Engineer: The target is a Retrotransposon Copia-like N-terminal domain-containing protein from Manihot esculenta: MANATNPTAANVTLDPELESALTLSNSDNPGIKLVSNLLIGPNYLFWTRSMTIALRAKDKLGFVIGKISKPNSDAPEYKKWITVDSMIISWILNSISRDLSDGFLYAPSAHDLWNDIARDLGKVMVLCFSKSRKNWLI

The starting design is an 88-residue minibinder: MTEDQKNYLRGIYRKIKEAPGLTAKELAIVLEALLNASEYAKKLLKELPPDVRDKLEEILEELKNAPPDASAEDEREELLEIIEKKIS

Predicted structure:
Amino acid sequence: MANATNPTAANVTLDPELESALTLSNSDNPGIKLVSNLLIGPNYLFWTRSMTIALRAKDKLGFVIGKISKPNSDAPEYKKWITVDSMIISWILNSISRDLSDGFLYAPSAHDLWNDIARDLGKVMVLCFSKSRKNWLI
Amino acid sequence: MTEDQKNYLRGIYRKIKEAPGLTAKELAIVLEALLNASEYAKKLLKELPPDVRDKLEEILEELKNAPPDASAEDEREELLEIIEKKIS
């Protein structure tokens, strides 16, 4: 019986936060909508807050903010990572209005998708509220 | 096919090519996410030529019905082959 040797030491090497993030529950499926109101552009800041709360509740926020980055393809967590990342991409896209979603169809990761949305819509929203022109800022 | 339909298939191809060694459960999740990612993706799927559309849907259903821990490498290679024929 090797139970007494040190199976516990092997179990302690896993980061509990990473292990939780790589775990899908039975309720997790690609077709769910995380938020009741779709992203339509002007509601970007409200939508972002609602999505952040929903993703945190599922322990998946780290994928979109870049805290849980894509591992090397030979890493042991790679297959779980790619599966969960694909699920999150679907959740984000199902939370975007049809008129906007065709511009984001090809994002390679949830992190890239999140940043693409922030760049395209967050920048426009800030410029609309703060100034009537924009590019002269740079 | 339209350029939007070809780009849709290229996106699927790239993701599937990057995901070797998945189980049937894992590849089913990835493929279903790609095919049902948005209302626009569902529209493009419906408008694909029937031979590719029907095959994509058939492979997804086969993956969902397979033992969840089974290797999906045969299905992955079949997906890559059928898509490559349409986007070349």

How does it sit?

Analyst: Every structure and outcome here is computed, and none is measured. The binder's first helix reaches the target's Tyr106, Pro108 and Lys70. Its second lies along the target helix bearing Thr83, Ser86 and Met87, and the following loop meets target Leu93 and Asn94. Its third helix begins against target Arg98 and Asp102.

Engineer: So if I introduce Tyr8Thr, does binding go down?

Analyst: Yes, predicted binding drops sharply. Binder Tyr8, in the first helix, only grazes target Leu105 and Tyr106, yet with threonine the complex has no reliable placement. The ring may cover that hydrophobic patch or support the binder's own fold.

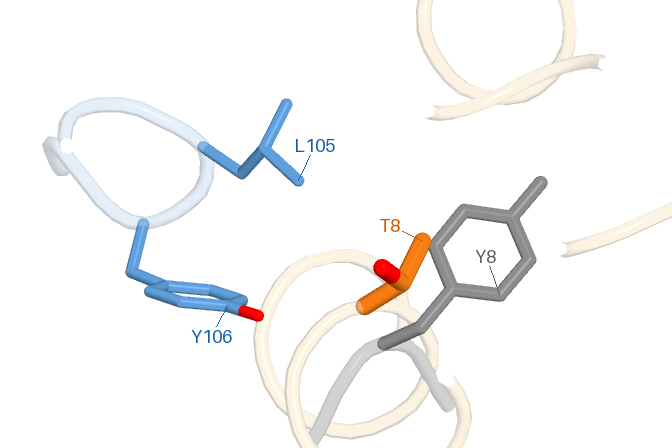
Tyr8Thr beside target Leu105 and Tyr106, with the old side chain gray, the new one orange and target residues blue. These views use one predicted model apiece and draw its polar contacts as dashes; the description keeps to bonds found in a majority of the models.

Engineer: Predict the outcome of Glu32Arg on complex formation.

Analyst: It is predicted to be strongly disfavoured. Glu32, in the binder's second helix, rests against target Pro30, and the variant has no dependable docking. Reversed charge or extra length could be responsible, but that contact doesn't say which.

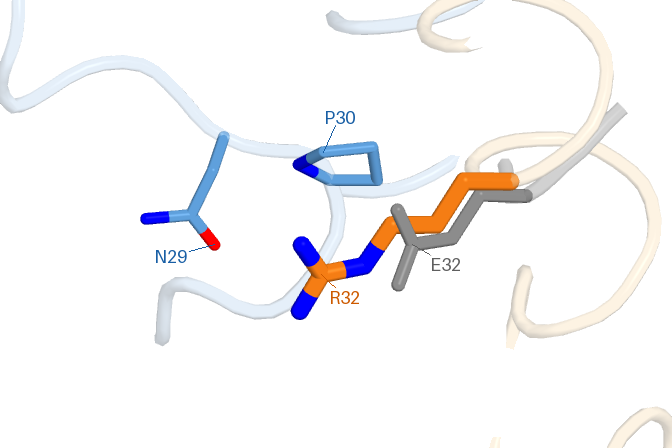
Glu32Arg near target Asn29 and Pro30.

Engineer: Assess whether Val30Leu damages binding.

Analyst: It does; predicted binding suffers badly. Binder Val30, also in the second helix, brushes target Ile82, Thr83 and Ser86. With leucine the arrangement becomes uncertain, perhaps because the helices lie too close for a longer side chain.

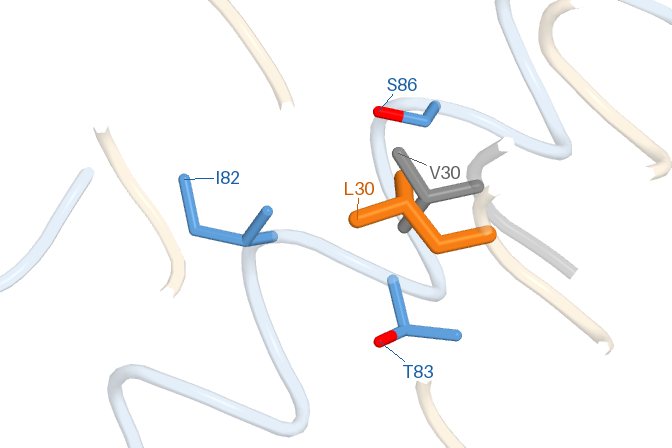
Val30Leu with target Ile82, Thr83 and Ser86.

Engineer: Would Tyr8Lys strengthen the grip?

Analyst: No, the modelled grip is much weaker. The light contact with target Leu105 and Tyr106 again gives way to an unsettled complex. Neither a short polar residue nor a long charged one replaces tyrosine, which suggests the aromatic ring matters.

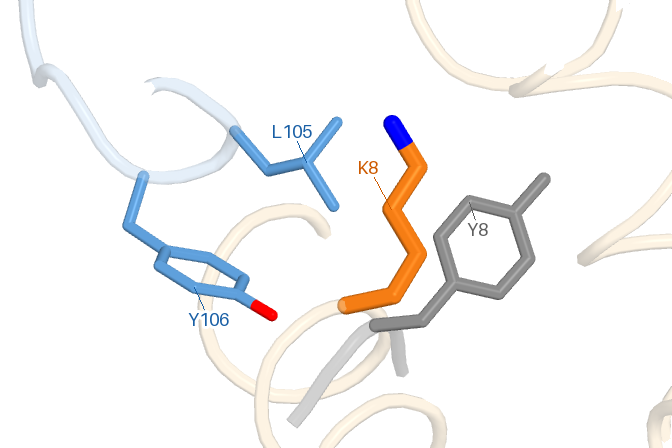
Tyr8Lys beside target Leu105 and Tyr106.

Engineer: If I introduce Lys15Ile + Ile29Val, does binding go down?

Analyst: Yes, it is expected to fall steeply, with no trustworthy binding mode. In the binder, Lys15 hydrogen-bonds to the backbone of target Pro108, and Ile29 sits against target Thr83 and Met87. Isoleucine's side chain cannot donate that bond and valine offers less surface, but the pair doesn't separate their effects.

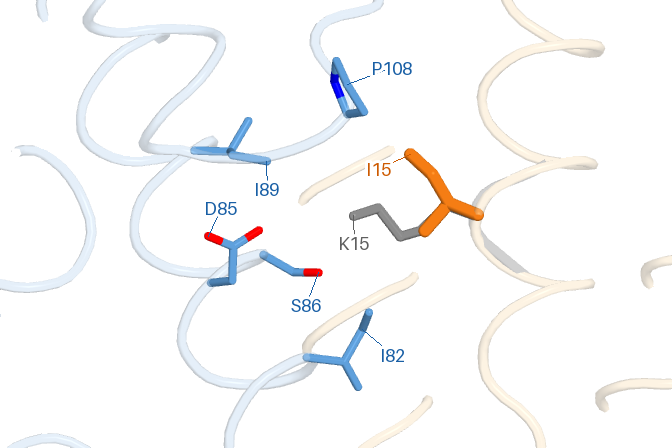
Lys15Ile, with the variant laid onto the earlier design's pose, near target Ile82, Asp85, Ser86, Ile89 and Pro108.

Engineer: What does Ser38Thr do to complex formation?

Analyst: It is predicted to hinder it greatly. Ser38, in the loop after the binder's second helix, skims target Leu93, Asn94, Ser101 and Leu105. Threonine leaves the docking unresolved, possibly because its extra methyl crowds the site or restricts the loop.

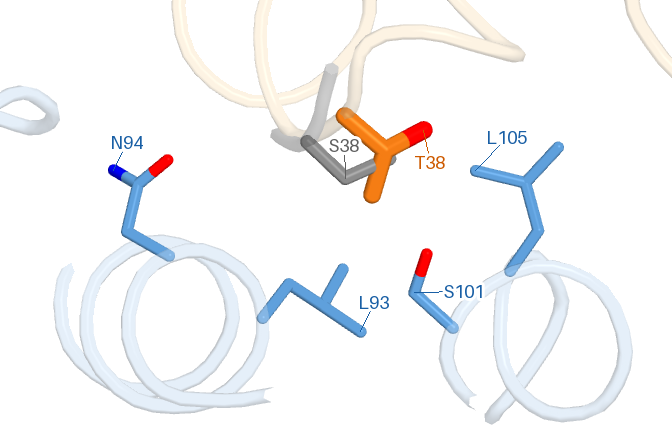
Ser38Thr among target Leu93, Asn94, Ser101 and Leu105.

Engineer: Assess whether Ser38Gly damages binding.

Analyst: It doesn't; predicted binding improves greatly. Serine's glancing contacts become a backbone hydrogen bond to target Asn94. Binder Asn36 gains one to Asn94 too, while binder Lys15 and Glu18 settle against target Ile82. Glycine's small size and flexibility probably let the binder seat more closely. This variant becomes the template.

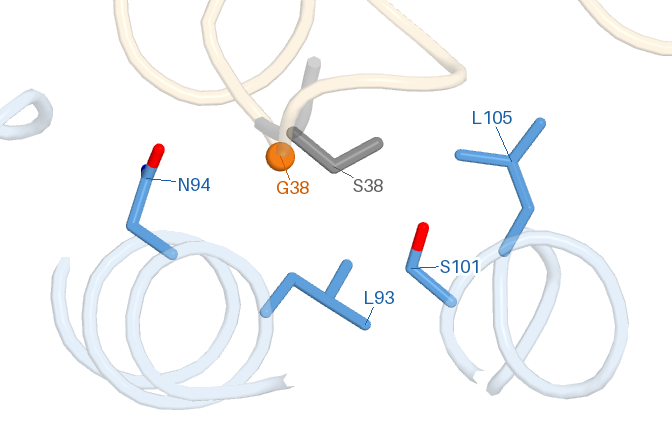
Ser38Gly among target Leu93, Asn94, Ser101 and Leu105.

Engineer: Would Asp4Leu + Leu22Asp strengthen the grip?

Analyst: No, the computed grip weakens severely, and the binder's position becomes unclear. In the template, binder Asp4 makes a backbone hydrogen bond with target Tyr106, and Leu22, in the binder's first loop, leans on target Lys79. Aspartate might seem a good partner for lysine, but it gives up hydrophobic surface. Either edit could account for the loss.

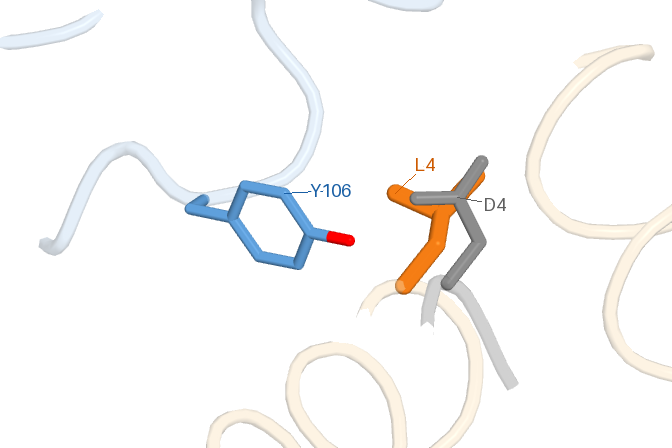
Asp4Leu beside target Tyr106.

Engineer: So if I introduce Glu18Trp, does binding go down?

Analyst: Yes, by a wide margin in the prediction. Glu18, ending the binder's first helix, forms a salt bridge with target Lys70, a backbone hydrogen bond with Tyr78 and a packing contact with Ile82. Tryptophan keeps only the backbone bond, so charge pairing and fit seem to matter more than bulk.

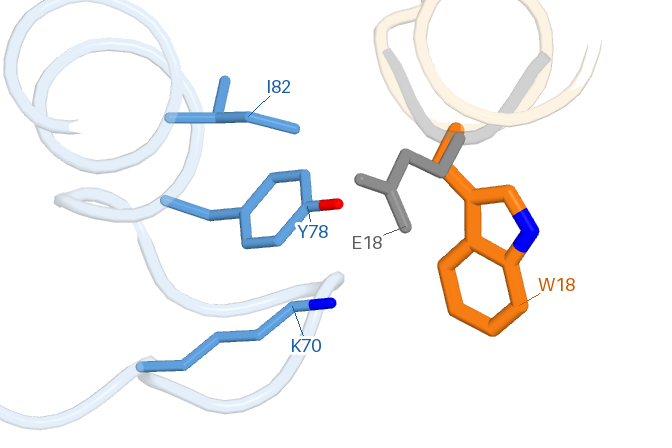
Glu18Trp with target Lys70, Tyr78 and Ile82.

Engineer: Predict the outcome of Glu39Asn.

Analyst: Complex formation is predicted to be disfavoured. At the start of the binder's third helix, both residues lie against target Arg98. The contact list doesn't explain the drop, though losing a negative charge beside arginine plausibly does.

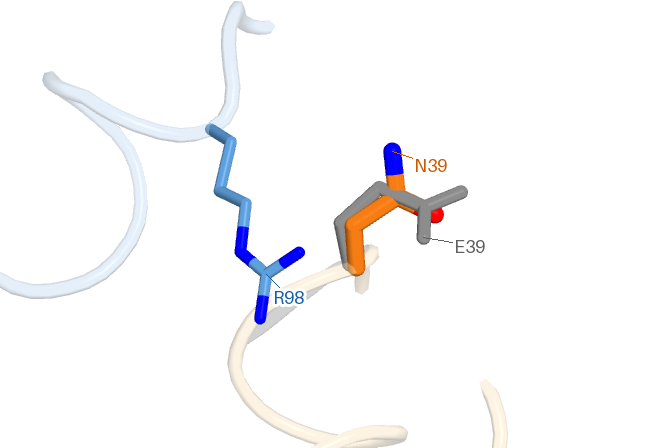
Glu39Asn beside target Arg98.

Engineer: Assess whether Glu26Gln + Lys42Arg damages binding.

Analyst: It doesn't; modelled binding improves. Gln26, in the binder's second helix, rests on target Thr83 just as glutamate does. In the third helix, Lys42 hardly reaches target Asn94, whereas Arg42 hydrogen-bonds to it. That bond is a plausible contributor, but neither edit is isolated. Both join the template.

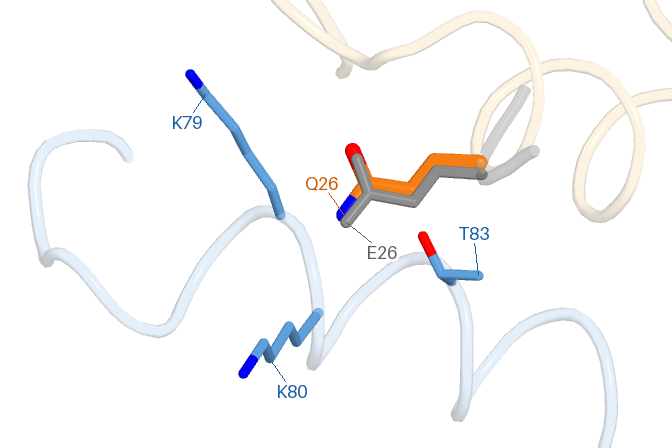
Glu26Gln near target Lys79, Lys80 and Thr83.

Engineer: Would Gly38Arg strengthen the grip?

Analyst: No, the predicted grip is far weaker. In this template, glycine lies lightly against target Leu93 and Asn94. Arginine presses on Leu93 and Leu105 and bonds to the Leu105 backbone, and binder Glu39 gains a salt bridge with target Arg98. However, binder Val30 loses target Thr83 and Ser86, and binder Asn36 loses its bond to Asn94. The bulk seems to displace the second helix, consistent with glycine outperforming serine and threonine.

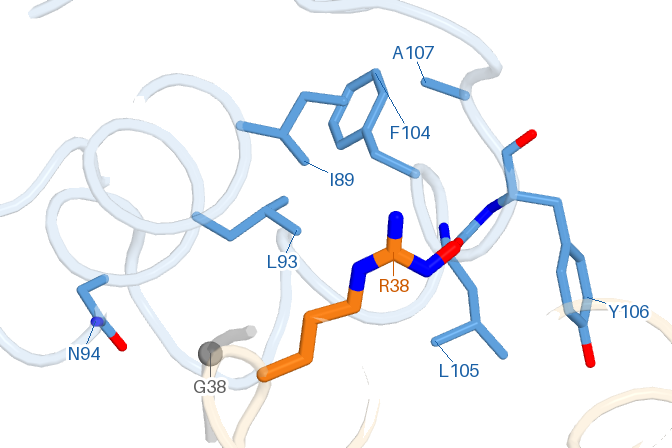
Gly38Arg with target Ile89, Leu93, Asn94, Phe104, Leu105, Tyr106 and Ala107.

Engineer: If I introduce Leu34Pro, does binding go down?

Analyst: Yes, it is expected to drop. Neither residue has a lasting target contact, but proline may distort the binder's second helix. Binder Tyr8 gains packing and a backbone bond with target Tyr106, and binder Ala33 gains target Ile89. Meanwhile binder Lys15 and Ala19 lose target Ile82, and binder Val30 loses Thr83, apparently a poor trade.

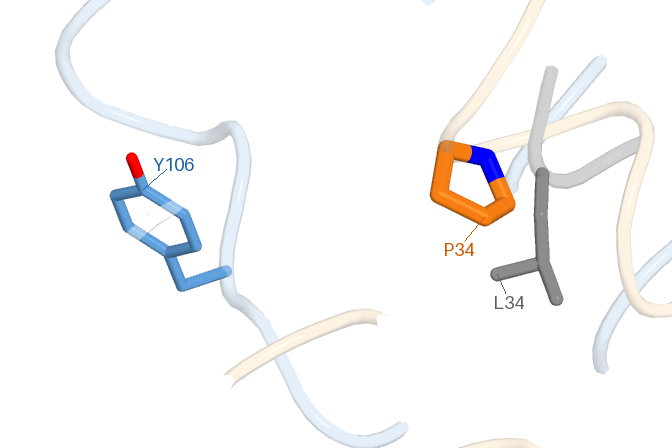
Leu34Pro with target Tyr106.

Engineer: Predict the outcome of Ile29Met on complex formation.

Analyst: It is predicted to be disfavoured. Methionine keeps isoleucine's contacts with target Thr83 and Met87 and adds Leu24. Binder Arg14 and Ala33 gain hydrogen bonds to target Tyr106 and Ser90 respectively, while binder Gln26 loses Thr83. These changes don't clearly explain the result; the stiffer isoleucine may simply fit better.

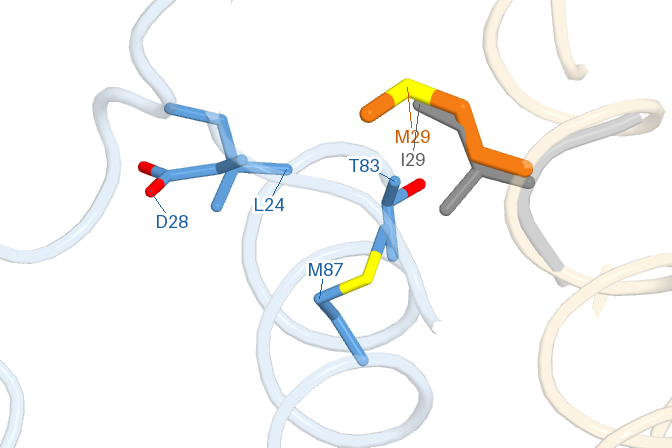
Ile29Met with target Leu24, Asp28, Thr83 and Met87.

Engineer: Assess whether Glu57Leu damages binding.

Analyst: It doesn't; predicted binding stays about level. The position is in the binder's fourth helix, and neither side chain engages the target consistently. The template stays as it is.

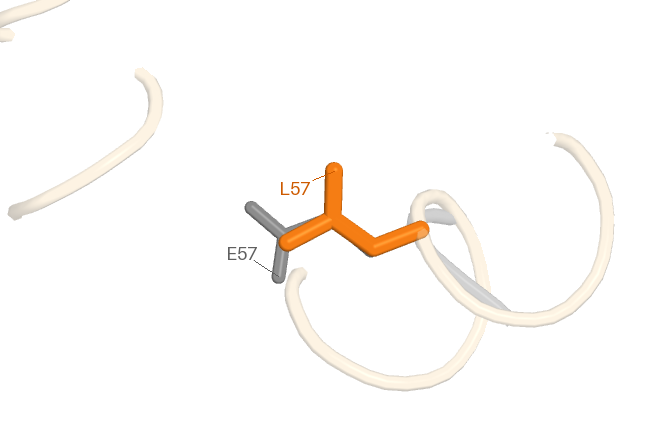
Glu57Leu, with no target residue close enough to be drawn.

Engineer: Would Lys15Arg strengthen the grip?

Analyst: Yes, it strengthens predicted binding. Arginine keeps lysine's packing against target Ile82 and its bond to the Pro108 backbone, adding a salt bridge with Asp85 and a hydrogen bond to Ser86. Its broad guanidinium group can serve several acceptors at once, which likely explains the gain. The edit enters the template.

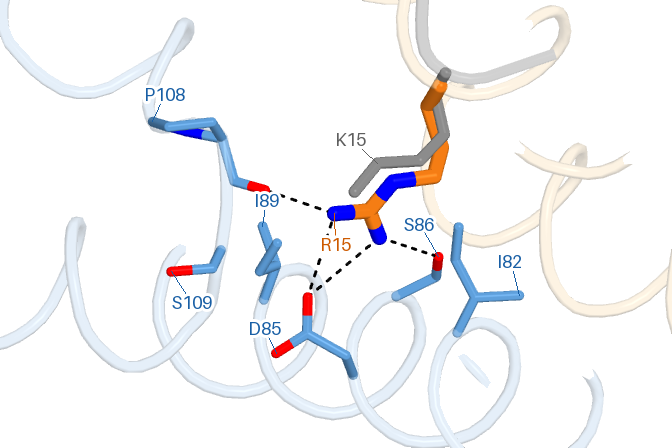
Lys15Arg with target Ile82, Asp85, Ser86, Ile89, Pro108 and Ser109.

Engineer: Which design is best overall?

Analyst: The one carrying Lys15Arg + Glu26Gln + Ser38Gly + Lys42Arg. It is predicted to bind far better than the start, with a confidently modelled interface.

Its sequence is: MTEDQKNYLRGIYRRIKEAPGLTAKQLAIVLEALLNAGEYARKLLKELPPDVRDKLEEILEELKNAPPDASAEDEREELLEIIEKKIS

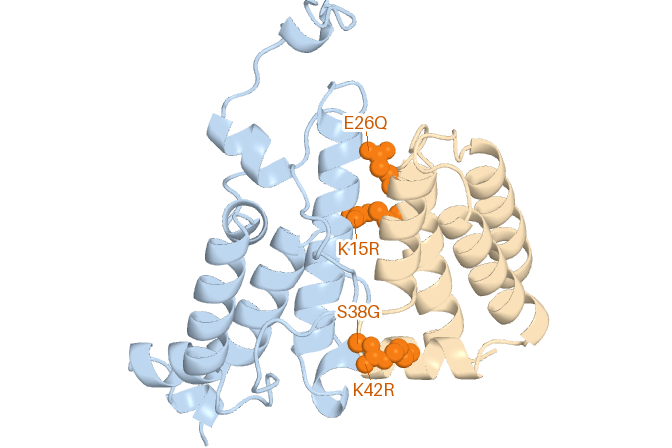
The whole final complex, with the target pale blue, the binder pale orange and side chains that differ from the start as orange spheres.

Engineer: What does this target want from a binder?

Analyst: The predictions favour a close fit along the target helix from Tyr78 to Asn94, with polar anchors around it. On the binder's first helix, they favour aromatic Tyr8 near target Leu105, Arg15 reaching Asp85, Ser86 and Pro108, and acidic Glu18 paired with Lys70. On the second, they favour compact, branched Ile29 and Val30 against target Thr83 and its neighbours, with Glu32 beside Pro30.

In the binder's following loop, Gly38 brings the largest predicted gain, with backbone bonds to target Asn94. Acidic Glu39 suits target Arg98. Binder Arg42 also bonds to Asn94, though its benefit is seen only together with Gln26.

The predictions discourage side chains at binder position 38, longer ones at 29 or 30, proline at 34, and replacing the acids at 18, 32 or 39. Added contacts alone are no guide, since Gly38Arg and Ile29Met both gain some and are still predicted to bind worse.